# Nanobody recognition of Hungatella HPr

The target is the phosphocarrier protein HPr from Hungatella.

Target sequence: MQMARTRLLEDLHARPAIRFSKICSGFQSEVKIITENGSVLDGKNFIELLGKYAKKGQEIIVISEGKDEREALQAAMAFLKGE

Starting nanobody, numbered sequentially along the chain: QVQLQESGGGLVQAGGSLRLSCAASGGTLRIFIMAWFRQAPGKAREFAAGISWVTGRTDYEDSVKGRFTISRDNAKNTMYLQMNSLKPEDTAVYYCAAFANLGFVRYEDESDYNYWGKGTQVTVSS

This is the structural model for those sequences.
């Protein structure tokens, strides 16, 4: 299991949520987001991300667990940091 | 900060069952993994079972696999260990441990856990 914290540069909504879920779905590992209010979102489920999206400026924790968890975390974090 | 309280230890006959509980309280830190470690007399403390608070994934030491079941209740911040088909070699002090930091963690690595309970004695008589 790996995890890292980041502050969102933009709302994780609509196109960003769809793109994020697509990136996460490219990995075997589970990817979860913990929002500032403690909600746990499936990073591969764009419908869930759209319904309970995290807002610009909020701190979130990204968690990956599985065989490719390091690569999954790196990809998720790069997207969220605008890289 | 995070306080861990074990309960449910005791004396049981071989082939019997016990259920351990570990209640977590006291912190604003998010717990990501909880685990049970055990220390038999004269031996090093060893991993028994662990559970992810985020994904629900479980991991077991081979000698307990199929006999022990780890579970959680997130609403109560409580972890459980159901121990079935107990053997005399399961006699140990059982410790609850929690990981609440950021970074990389392995379920079985004692050094990765930053919160520990005081332990509960389990004694299995033949």
């Amino acid at each position: 299991m790996q995890m890292a914290r980041t502050r969102l540069l933009e709302d994780l909504h609509a196109r960003p949520a769809i793109r994020f879920s697509k990136i996460c779905s490219g990995f075997q590992s589970e990817v979860k987001i913990i929002t500032e209010n403690g909600s746990v979102l499936d990073g591969k489920n764009f419908i869930e991300l759209l319904g309970k999206y995290a807002k610009k400026g909020q701190e979130i924790i990204v968690i990956s667990e599985g065989k490719d968890e390091r690569e999954a975390l790196q990809a998720a974090m790069a997207f969220l940091k605008g890289e | 900060q995070v306080q861990l309280q074990e309960s449910g230890g005791g004396l049981v006959q071989a082939g019997g069952s016990l259920r351990l509980s570990c209640a977590a309280s006291g912190g604003t830190l998010r717990i990501f993994i909880m685990a049970w470690f055990r220390q038999a007399p004269g031996k090093a403390r060893e991993f028994a079972a662990g559970i992810s608070w985020v994904t629900g994934r479980t991991d077991y030491e081979d000698s307990v696999k199929g006999r022990f079941t780890i579970s959680r209740d997130n609403a109560k911040n409580t972890m459980y260990l159901q121990m079935n088909s107990l053997k005399p070699e399961d006699t140990a002090v059982y410790y609850c441990a929690a990981f609440a930091n950021l970074g990389f963690v392995r379920y079985e690595d004692e050094s990765d856990y930053n919160y520990w309970g005081k332990g509960t004695q389990v004694t299995v008589s033949s």

All structures and binding outcomes here are computational estimates, and none has been measured.

## 1. Phe99→Val + Phe104→Tyr

Both positions lie in the nanobody's CDR3, where Phe99 rests against the target's Met3 and Phe104 against its Gln2. The pair of replacements is predicted to boost binding, and this variant becomes the incumbent, the best design so far.

Val99 makes no lasting contact, but the binder's Val105 now reaches Met3. Tyr104 stays on Gln2, where a hydroxyl may suit the polar surroundings, although either replacement could account for the gain.

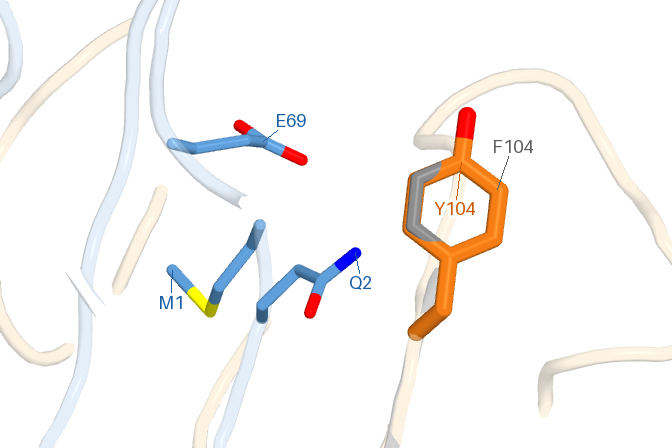
Phe104→Tyr beside target Met1, Gln2 and Glu69, with the old side chain gray, the new one orange and the target's residues blue. Only one of the repeated predictions is pictured each time, with dashes for its possible hydrogen bonds; the text follows the consensus of the predictions, so the two can differ.

## 2. Arg57→Ser + Leu102→Phe + Tyr104→Arg

Arg57 in CDR2 forms salt bridges with the target's Glu30 and Glu65. In CDR3, Leu102 covers target Met3, Arg5 and Ile61, and Tyr104 lies on Gln2. Predicted affinity falls, so the incumbent stays.

Phe102 and Arg104 keep their predecessors' partners, whereas Ser57 only grazes the two glutamates. Losing a positive charge at this acidic patch is the most visible explanation.

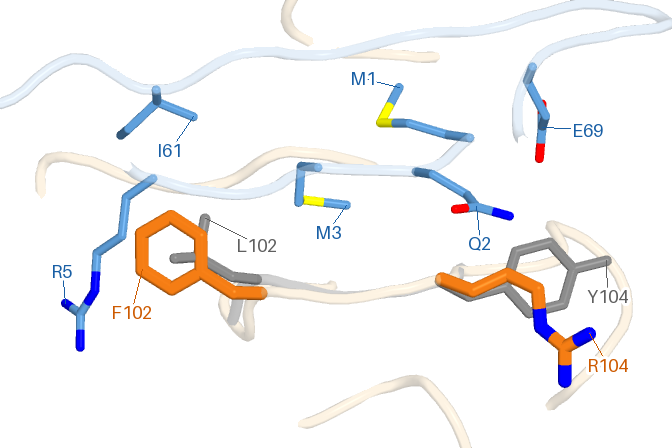
Leu102→Phe and Tyr104→Arg with target Gln2, Met3, Arg5 and Ile61.

## 3. Ser52→Val + Thr55→Ser

In CDR2, Ser52 sits at the edge of contact with the target's Met1 and Glu65. Thr55 hydrogen-bonds to Glu65 and leans on target Glu30 and Lys32. The result is a large predicted loss, and the variant is dropped.

No reliable bound arrangement emerges. Valine may put a branched, nonpolar group too near the carboxylate, while serine lacks the methyl that could steady threonine's hydrogen bond.

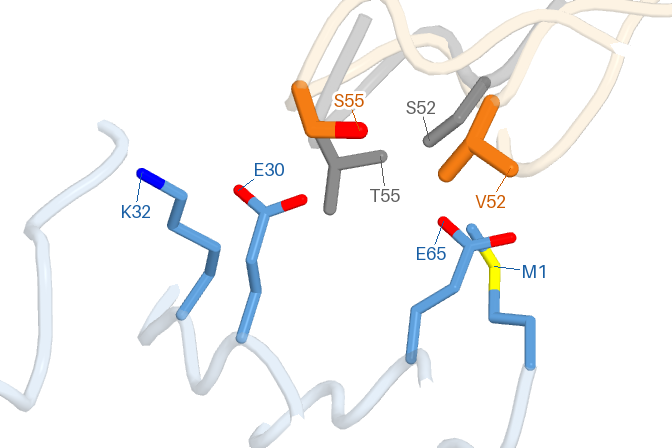
Thr55→Ser and Ser52→Val laid onto the earlier design's pose, near target Met1, Glu30, Lys32 and Glu65.

## 4. Phe32→Tyr + Arg57→Glu + Val105→Ile

Phe32 in CDR1 occupies a hydrophobic patch formed by the target's Met3, Ile34, Ile61 and Ile63. Arg57 pairs with target Glu30 and Glu65, while Val105 in CDR3 touches Met3 and makes a backbone hydrogen bond with Met1. Together the replacements are predicted to diminish binding sharply, and none is kept.

The complex cannot be modelled with confidence. Glu57 would face like charges and Tyr32 would bring a hydroxyl into a greasy patch, both plausible penalties. The part played by Ile105 is unknown.

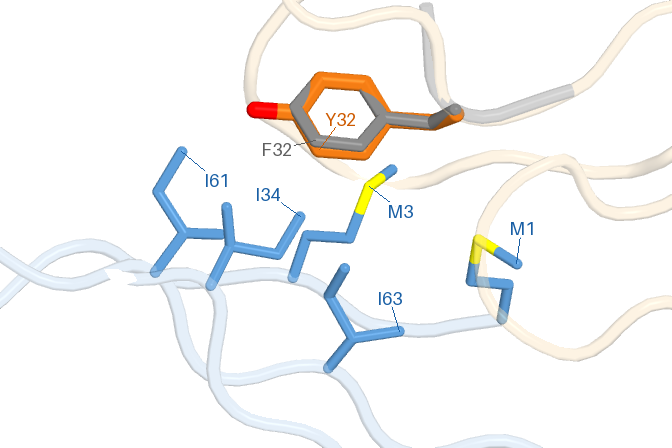
Phe32→Tyr laid onto the earlier design's pose, among target Met3, Ile34, Ile61 and Ile63.

## 5. Ile33→Val + Trp53→Leu + Glu108→Tyr

Ile33 in CDR1 contacts the target's Met1, while Trp53 in CDR2 and Glu108 in CDR3 have no regular partner on the target. A predicted gain makes this variant the new incumbent.

Val33 only brushes Met1, and Leu53 and Tyr108 remain out of contact. The binder's Arg30 picks up a hydrogen bond to the backbone of target Gly38, but Arg57 loses its bridge to Glu30 and Val105 leaves Met3. These mixed shifts do not explain the gain, which may come from how the loops are supported.

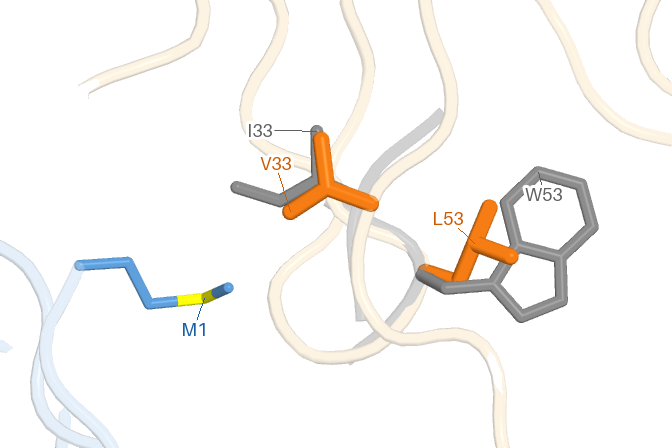
Ile33→Val and Trp53→Leu, shown with target Met1.

## 6. Phe32→Pro + Ser52→Ala + Val54→Pro

Phe32 lies against the target's Met3, Ile34 and Ile61. In CDR2, Ser52 skirts target Met1 and Glu65, and Val54 rests on Lys32 and Ile63. Predicted affinity drops steeply, leaving the incumbent in place.

The variant has no dependable pose. Proline restricts the backbone and removes an amide hydrogen, so two of them could distort both loops, quite apart from the loss of the aromatic ring and the serine hydroxyl.

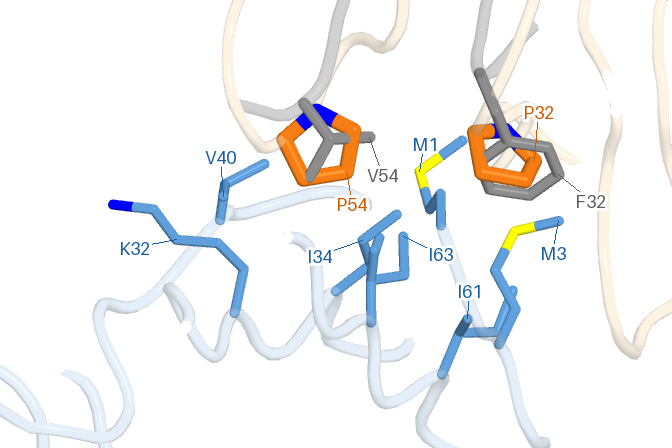
Val54→Pro and Phe32→Pro with target Met3, Lys32, Ile34, Ile61 and Ile63.

## 7. Arg30→Gln + Ser52→Thr + Tyr104→His

Arg30 in CDR1 lies along the target's Ile34 and hydrogen-bonds to the backbone of its Gly38. Ser52 is just within reach of target Met1 and Glu65, and Tyr104 rests on Gln2. This combination is predicted to be very harmful and is set aside.

Several contacts nevertheless appear. Thr52 meets Met1 and hydrogen-bonds to Glu65, while His104 hydrogen-bonds to Gln2 and the Met1 backbone. Gln30, however, hardly reaches Ile34. Weaker packing there may matter, and new hydrogen bonds need not repay the cost of stripping water from polar groups.

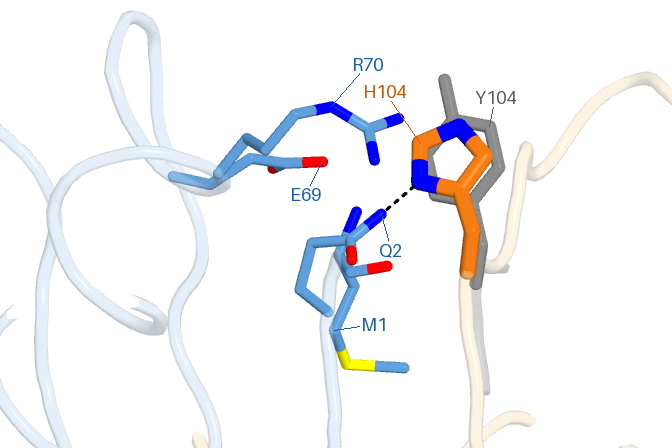
Tyr104→His near target Met1, Gln2, Glu69 and Arg70.

## 8. Tyr104→Ile + Tyr107→Arg

Of these two CDR3 tyrosines, Tyr104 contacts the target's Gln2, and Tyr107 both lies against and hydrogen-bonds to its Glu65. The replacements are predicted to diminish binding, so both tyrosines stay.

Ile104 still touches Gln2. Arg107 forms a salt bridge with Glu65 but no longer packs against it. With the binder's Arg57 already paired to that carboxylate, a second charge may be worth less than a well-seated ring.

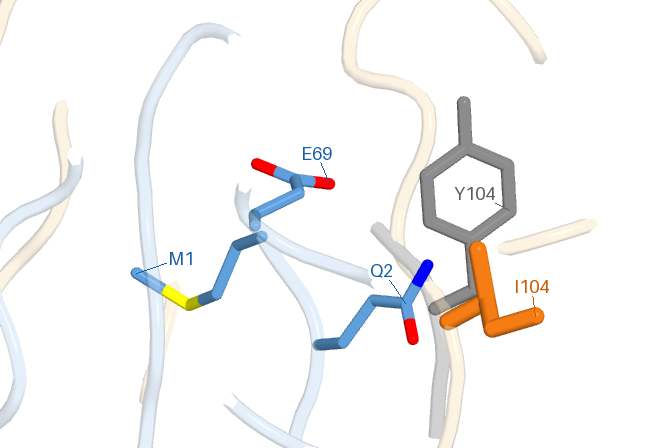
Tyr104→Ile beside target Met1, Gln2 and Glu69.

## 9. Val33→Ile + Val99→Phe + Tyr104→Phe

Val33 grazes the target's Met1, Val99 has no stable contact, and Tyr104 sits on target Gln2. All three revert here to their starting identities. The predicted loss is large, and the incumbent holds.

Ile33 and Phe99 regain Met1 and Met3 respectively, and Phe104 stays on Gln2, so the added packing gives no account of the result. It does support the earlier replacements as a group, with the hydroxyl of Tyr104 as one candidate.

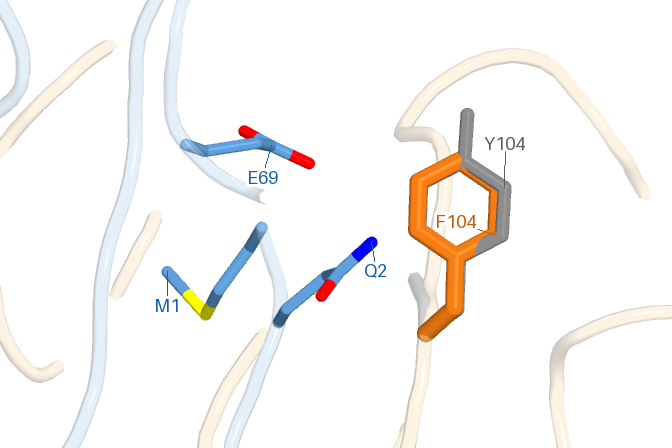
Tyr104→Phe with target Met1, Gln2 and Glu69.

## 10. Arg30→Val + Gly103→Phe + Val105→Ile

Arg30 contacts the target's Ile34 and Gly38. In CDR3, Gly103 and Val105 make backbone-to-backbone hydrogen bonds with target Met3 and Met1, running alongside the target's first strand. Binding is predicted to suffer badly, and the variant is discarded.

No trustworthy pose is found. Added bulk might disturb the strand pairing, though the cause cannot be assigned. Ile105 was also present when the pose failed in variant 4, which makes it suspect.

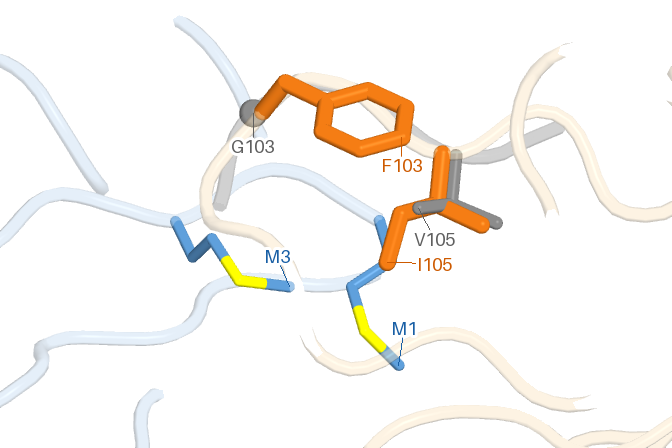
Val105→Ile and Gly103→Phe beside target Met1 and Met3.

## 11. Leu53→Trp + Leu102→Val

Leu53 makes no consistent contact with the target, whereas Leu102 spans its Met3, Arg5 and Ile61. Predicted affinity falls, and the incumbent is retained.

Val102 keeps all three partners and Trp53 finds none, so the contacts leave the loss unexplained. Restoring tryptophan may undo an indirect benefit of variant 5, or the shorter valine may fit less closely.

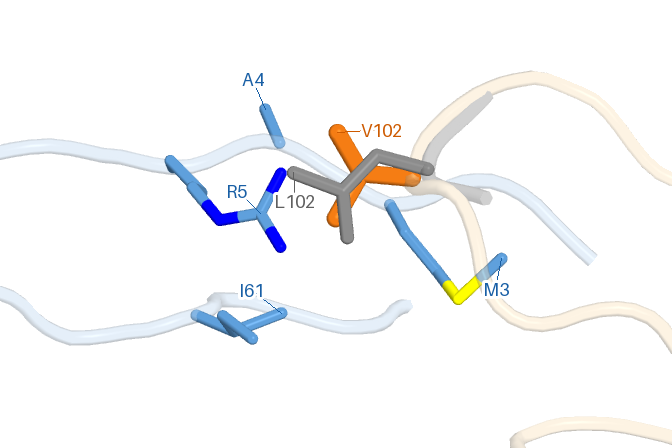
Leu102→Val against target Met3, Ala4, Arg5 and Ile61.

## 12. Arg57→Lys + Leu102→Glu

Arg57 forms a salt bridge with the target's Glu65, and Leu102 covers target Met3, Arg5 and Ile61. The pair is predicted to be harmful and is not carried forward.

Lys57 touches Glu65 without bridging to it, which suggests that arginine's reach and geometry matter as well as its charge. Glu102 gains a salt bridge with Arg5 but gives up Ile61, possibly a poor trade on a partly hydrophobic surface.

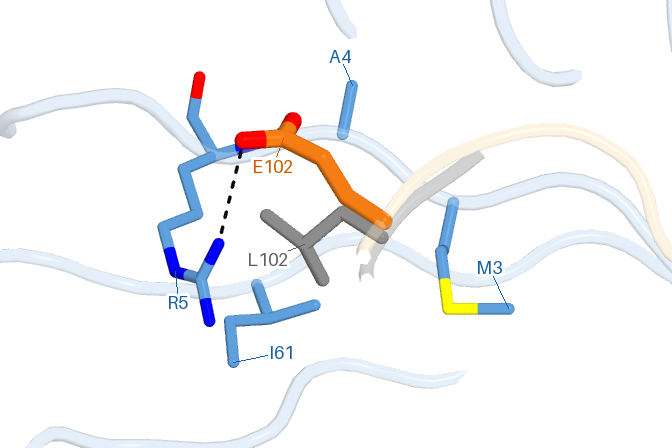
Leu102→Glu with target Met3, Ala4, Arg5 and Ile61.

## 13. Ser52→Arg + Tyr104→Phe

Ser52 lies at the fringe of the target's Met1 and Glu65, and Tyr104 contacts its Gln2. A large predicted loss follows, so the incumbent is unchanged.

Arg52 makes a salt bridge with Glu65, but the binder's Thr55 loses its hydrogen bond to that residue and Arg57 no longer packs against it. The long side chain seems to disrupt an existing network. Phe104 remains on Gln2, though its missing hydroxyl may also contribute.

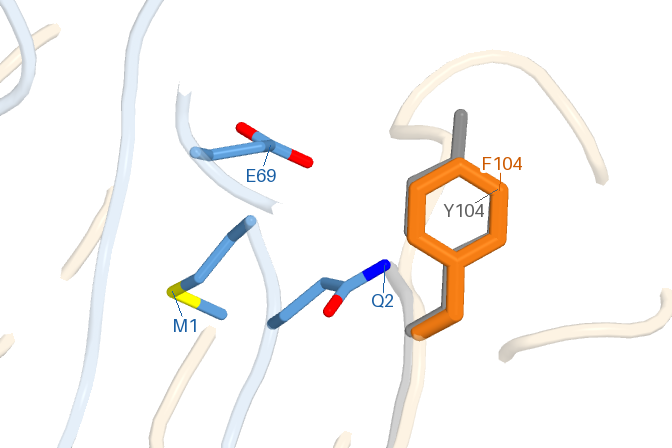
Tyr104→Phe near target Met1, Gln2 and Glu69.

## 14. Leu102→Asn + Gly103→Tyr + Tyr104→Arg

In this stretch of CDR3, Leu102 covers the target's Met3, Arg5 and Ile61, Gly103 pairs with the Met3 backbone, and Tyr104 lies on target Gln2. The replacements are predicted to diminish binding and are rejected.

Tyr103 preserves the backbone hydrogen bond, so a ring here need not break the pairing, and Arg104 still meets Gln2. Asn102 retains only a glancing contact with Met3, making lost hydrophobic packing the likeliest cost.

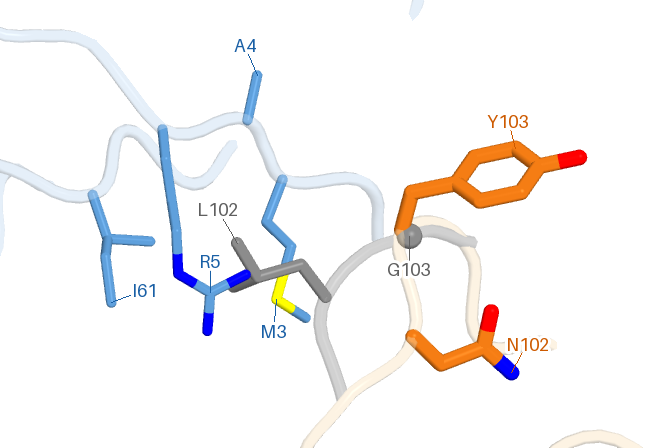
Gly103→Tyr and Leu102→Asn with target Met3, Ala4, Arg5 and Ile61.

## 15. Arg30→Ile + Asn101→Glu + Leu102→Val

Arg30 contacts the target's Ile34 and the backbone of its Gly38. In CDR3, Asn101 brushes target Met3, and Leu102 rests on Met3, Arg5 and Ile61. Predicted affinity rises, and this variant takes over as the incumbent.

Ile30 gives up the hydrogen bond but stays on Ile34, a natural partner for a nonpolar side chain. Glu101 still only brushes Met3, and although it might be attracted to Arg5, no salt bridge appears. Val102 keeps leucine's partners. Since it also featured in the predicted loss of variant 11, the gain may owe more to the other two replacements.

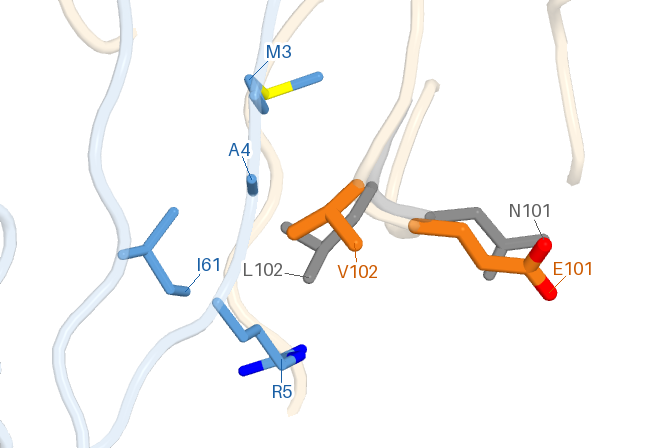
Leu102→Val and Asn101→Glu near target Met3, Ala4, Arg5 and Ile61.

## 16. Leu53→Val + Tyr104→Phe + Tyr107→Phe

Leu53 has no regular contact, Tyr104 sits on the target's Gln2, and Tyr107 packs against and hydrogen-bonds to its Glu65. The variant is predicted to be strongly harmful and is abandoned.

Val53 stays clear of the target and Phe104 keeps Gln2. Phe107, with no hydroxyl to donate, scarcely touches Glu65, and the binder's Thr55 also loses its packing there. A weakened hold on Glu65 is a likely cause, though Phe104 has accompanied a large predicted loss each time it was restored.

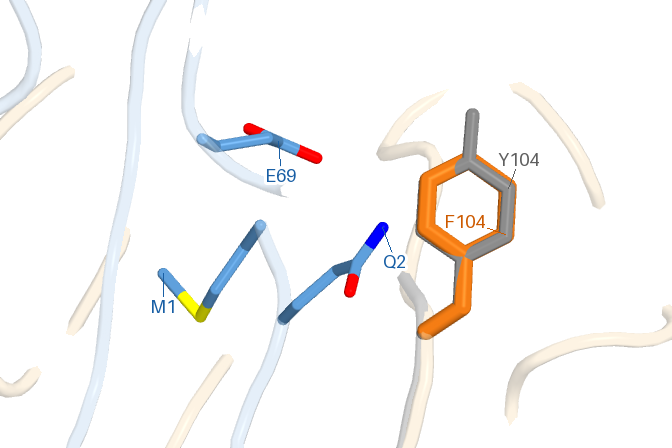
Tyr104→Phe alongside target Met1, Gln2 and Glu69.

## 17. Thr55→Val + Val105→Phe

Thr55 lies against the target's Glu65 and hydrogen-bonds to it, while Val105 pairs with the backbone of target Met1. Predicted affinity falls a long way, and the incumbent stands.

Phe105 keeps the backbone bond and adds packing on Met1. Val55 has threonine's shape without its hydroxyl and only grazes Glu65, while the binder's Tyr107 also stops packing on that residue. The loss probably reflects the weakened Glu65 network, although the bulk of Phe105 may share in it.

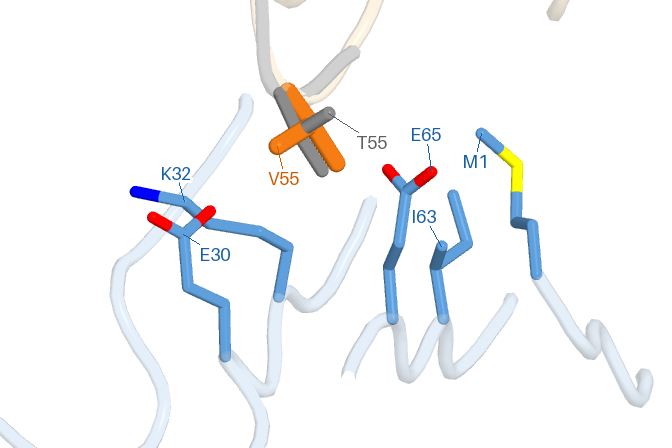
Thr55→Val with target Glu30, Lys32, Ile63 and Glu65.

## What the target asks of a binder

The best design overall is variant 15, which includes the replacements from variants 1 and 5. It has a confidently modelled interface and a large predicted gain over the starting nanobody.

Final sequence: QVQLQESGGGLVQAGGSLRLSCAASGGTLIIFVMAWFRQAPGKAREFAAGISLVTGRTDYEDSVKGRFTISRDNAKNTMYLQMNSLKPEDTAVYYCAAVAEVGYVRYYDESDYNYWGKGTQVTVSS

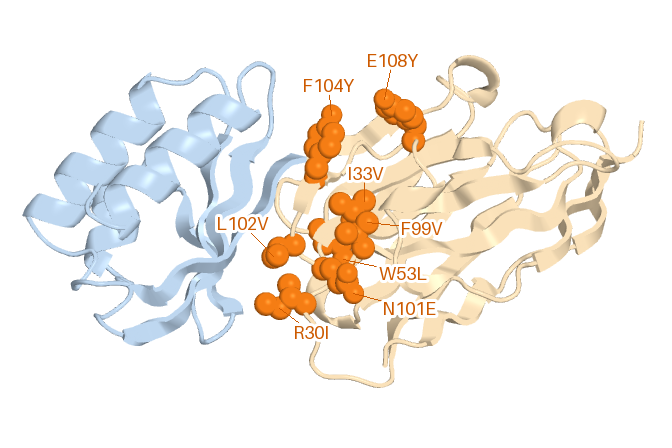
The whole final complex, with the target pale blue, the binder pale orange and the side chains that differ from the start as orange spheres.

Every variant combined replacements, so preferences at single positions remain inferences. On the target's exposed strands, the predictions favor nonpolar side chains: the binder's Phe32 on target Met3, Ile34 and Ile61, Ile30 on Ile34, Val54 on Lys32 and Ile63, and valine or leucine at 102 across Met3, Arg5 and Ile61.

Along the target's first strand, they favor backbone pairing through the binder's Gly103 and Val105, with Tyr104 between them on target Gln2. Around the target's Glu65, they favor hydroxyls from Thr55 and Tyr107, a salt bridge from Arg57, and the small Ser52 left as it is. The preferred design also has the smaller Val33, Leu53 and Val99, along with Glu101 and Tyr108, all making little or no contact.

The predictions argue against removing the hydroxyls at binder positions 55, 104 and 107, replacing Arg57, crowding Glu65 with further arginines, making position 102 polar, enlarging Val105, or putting prolines at 32 and 54. New salt bridges and hydrogen bonds repeatedly came with predicted losses when existing contacts gave way, so the models favor keeping the Glu65 network and the hydrophobic packing intact.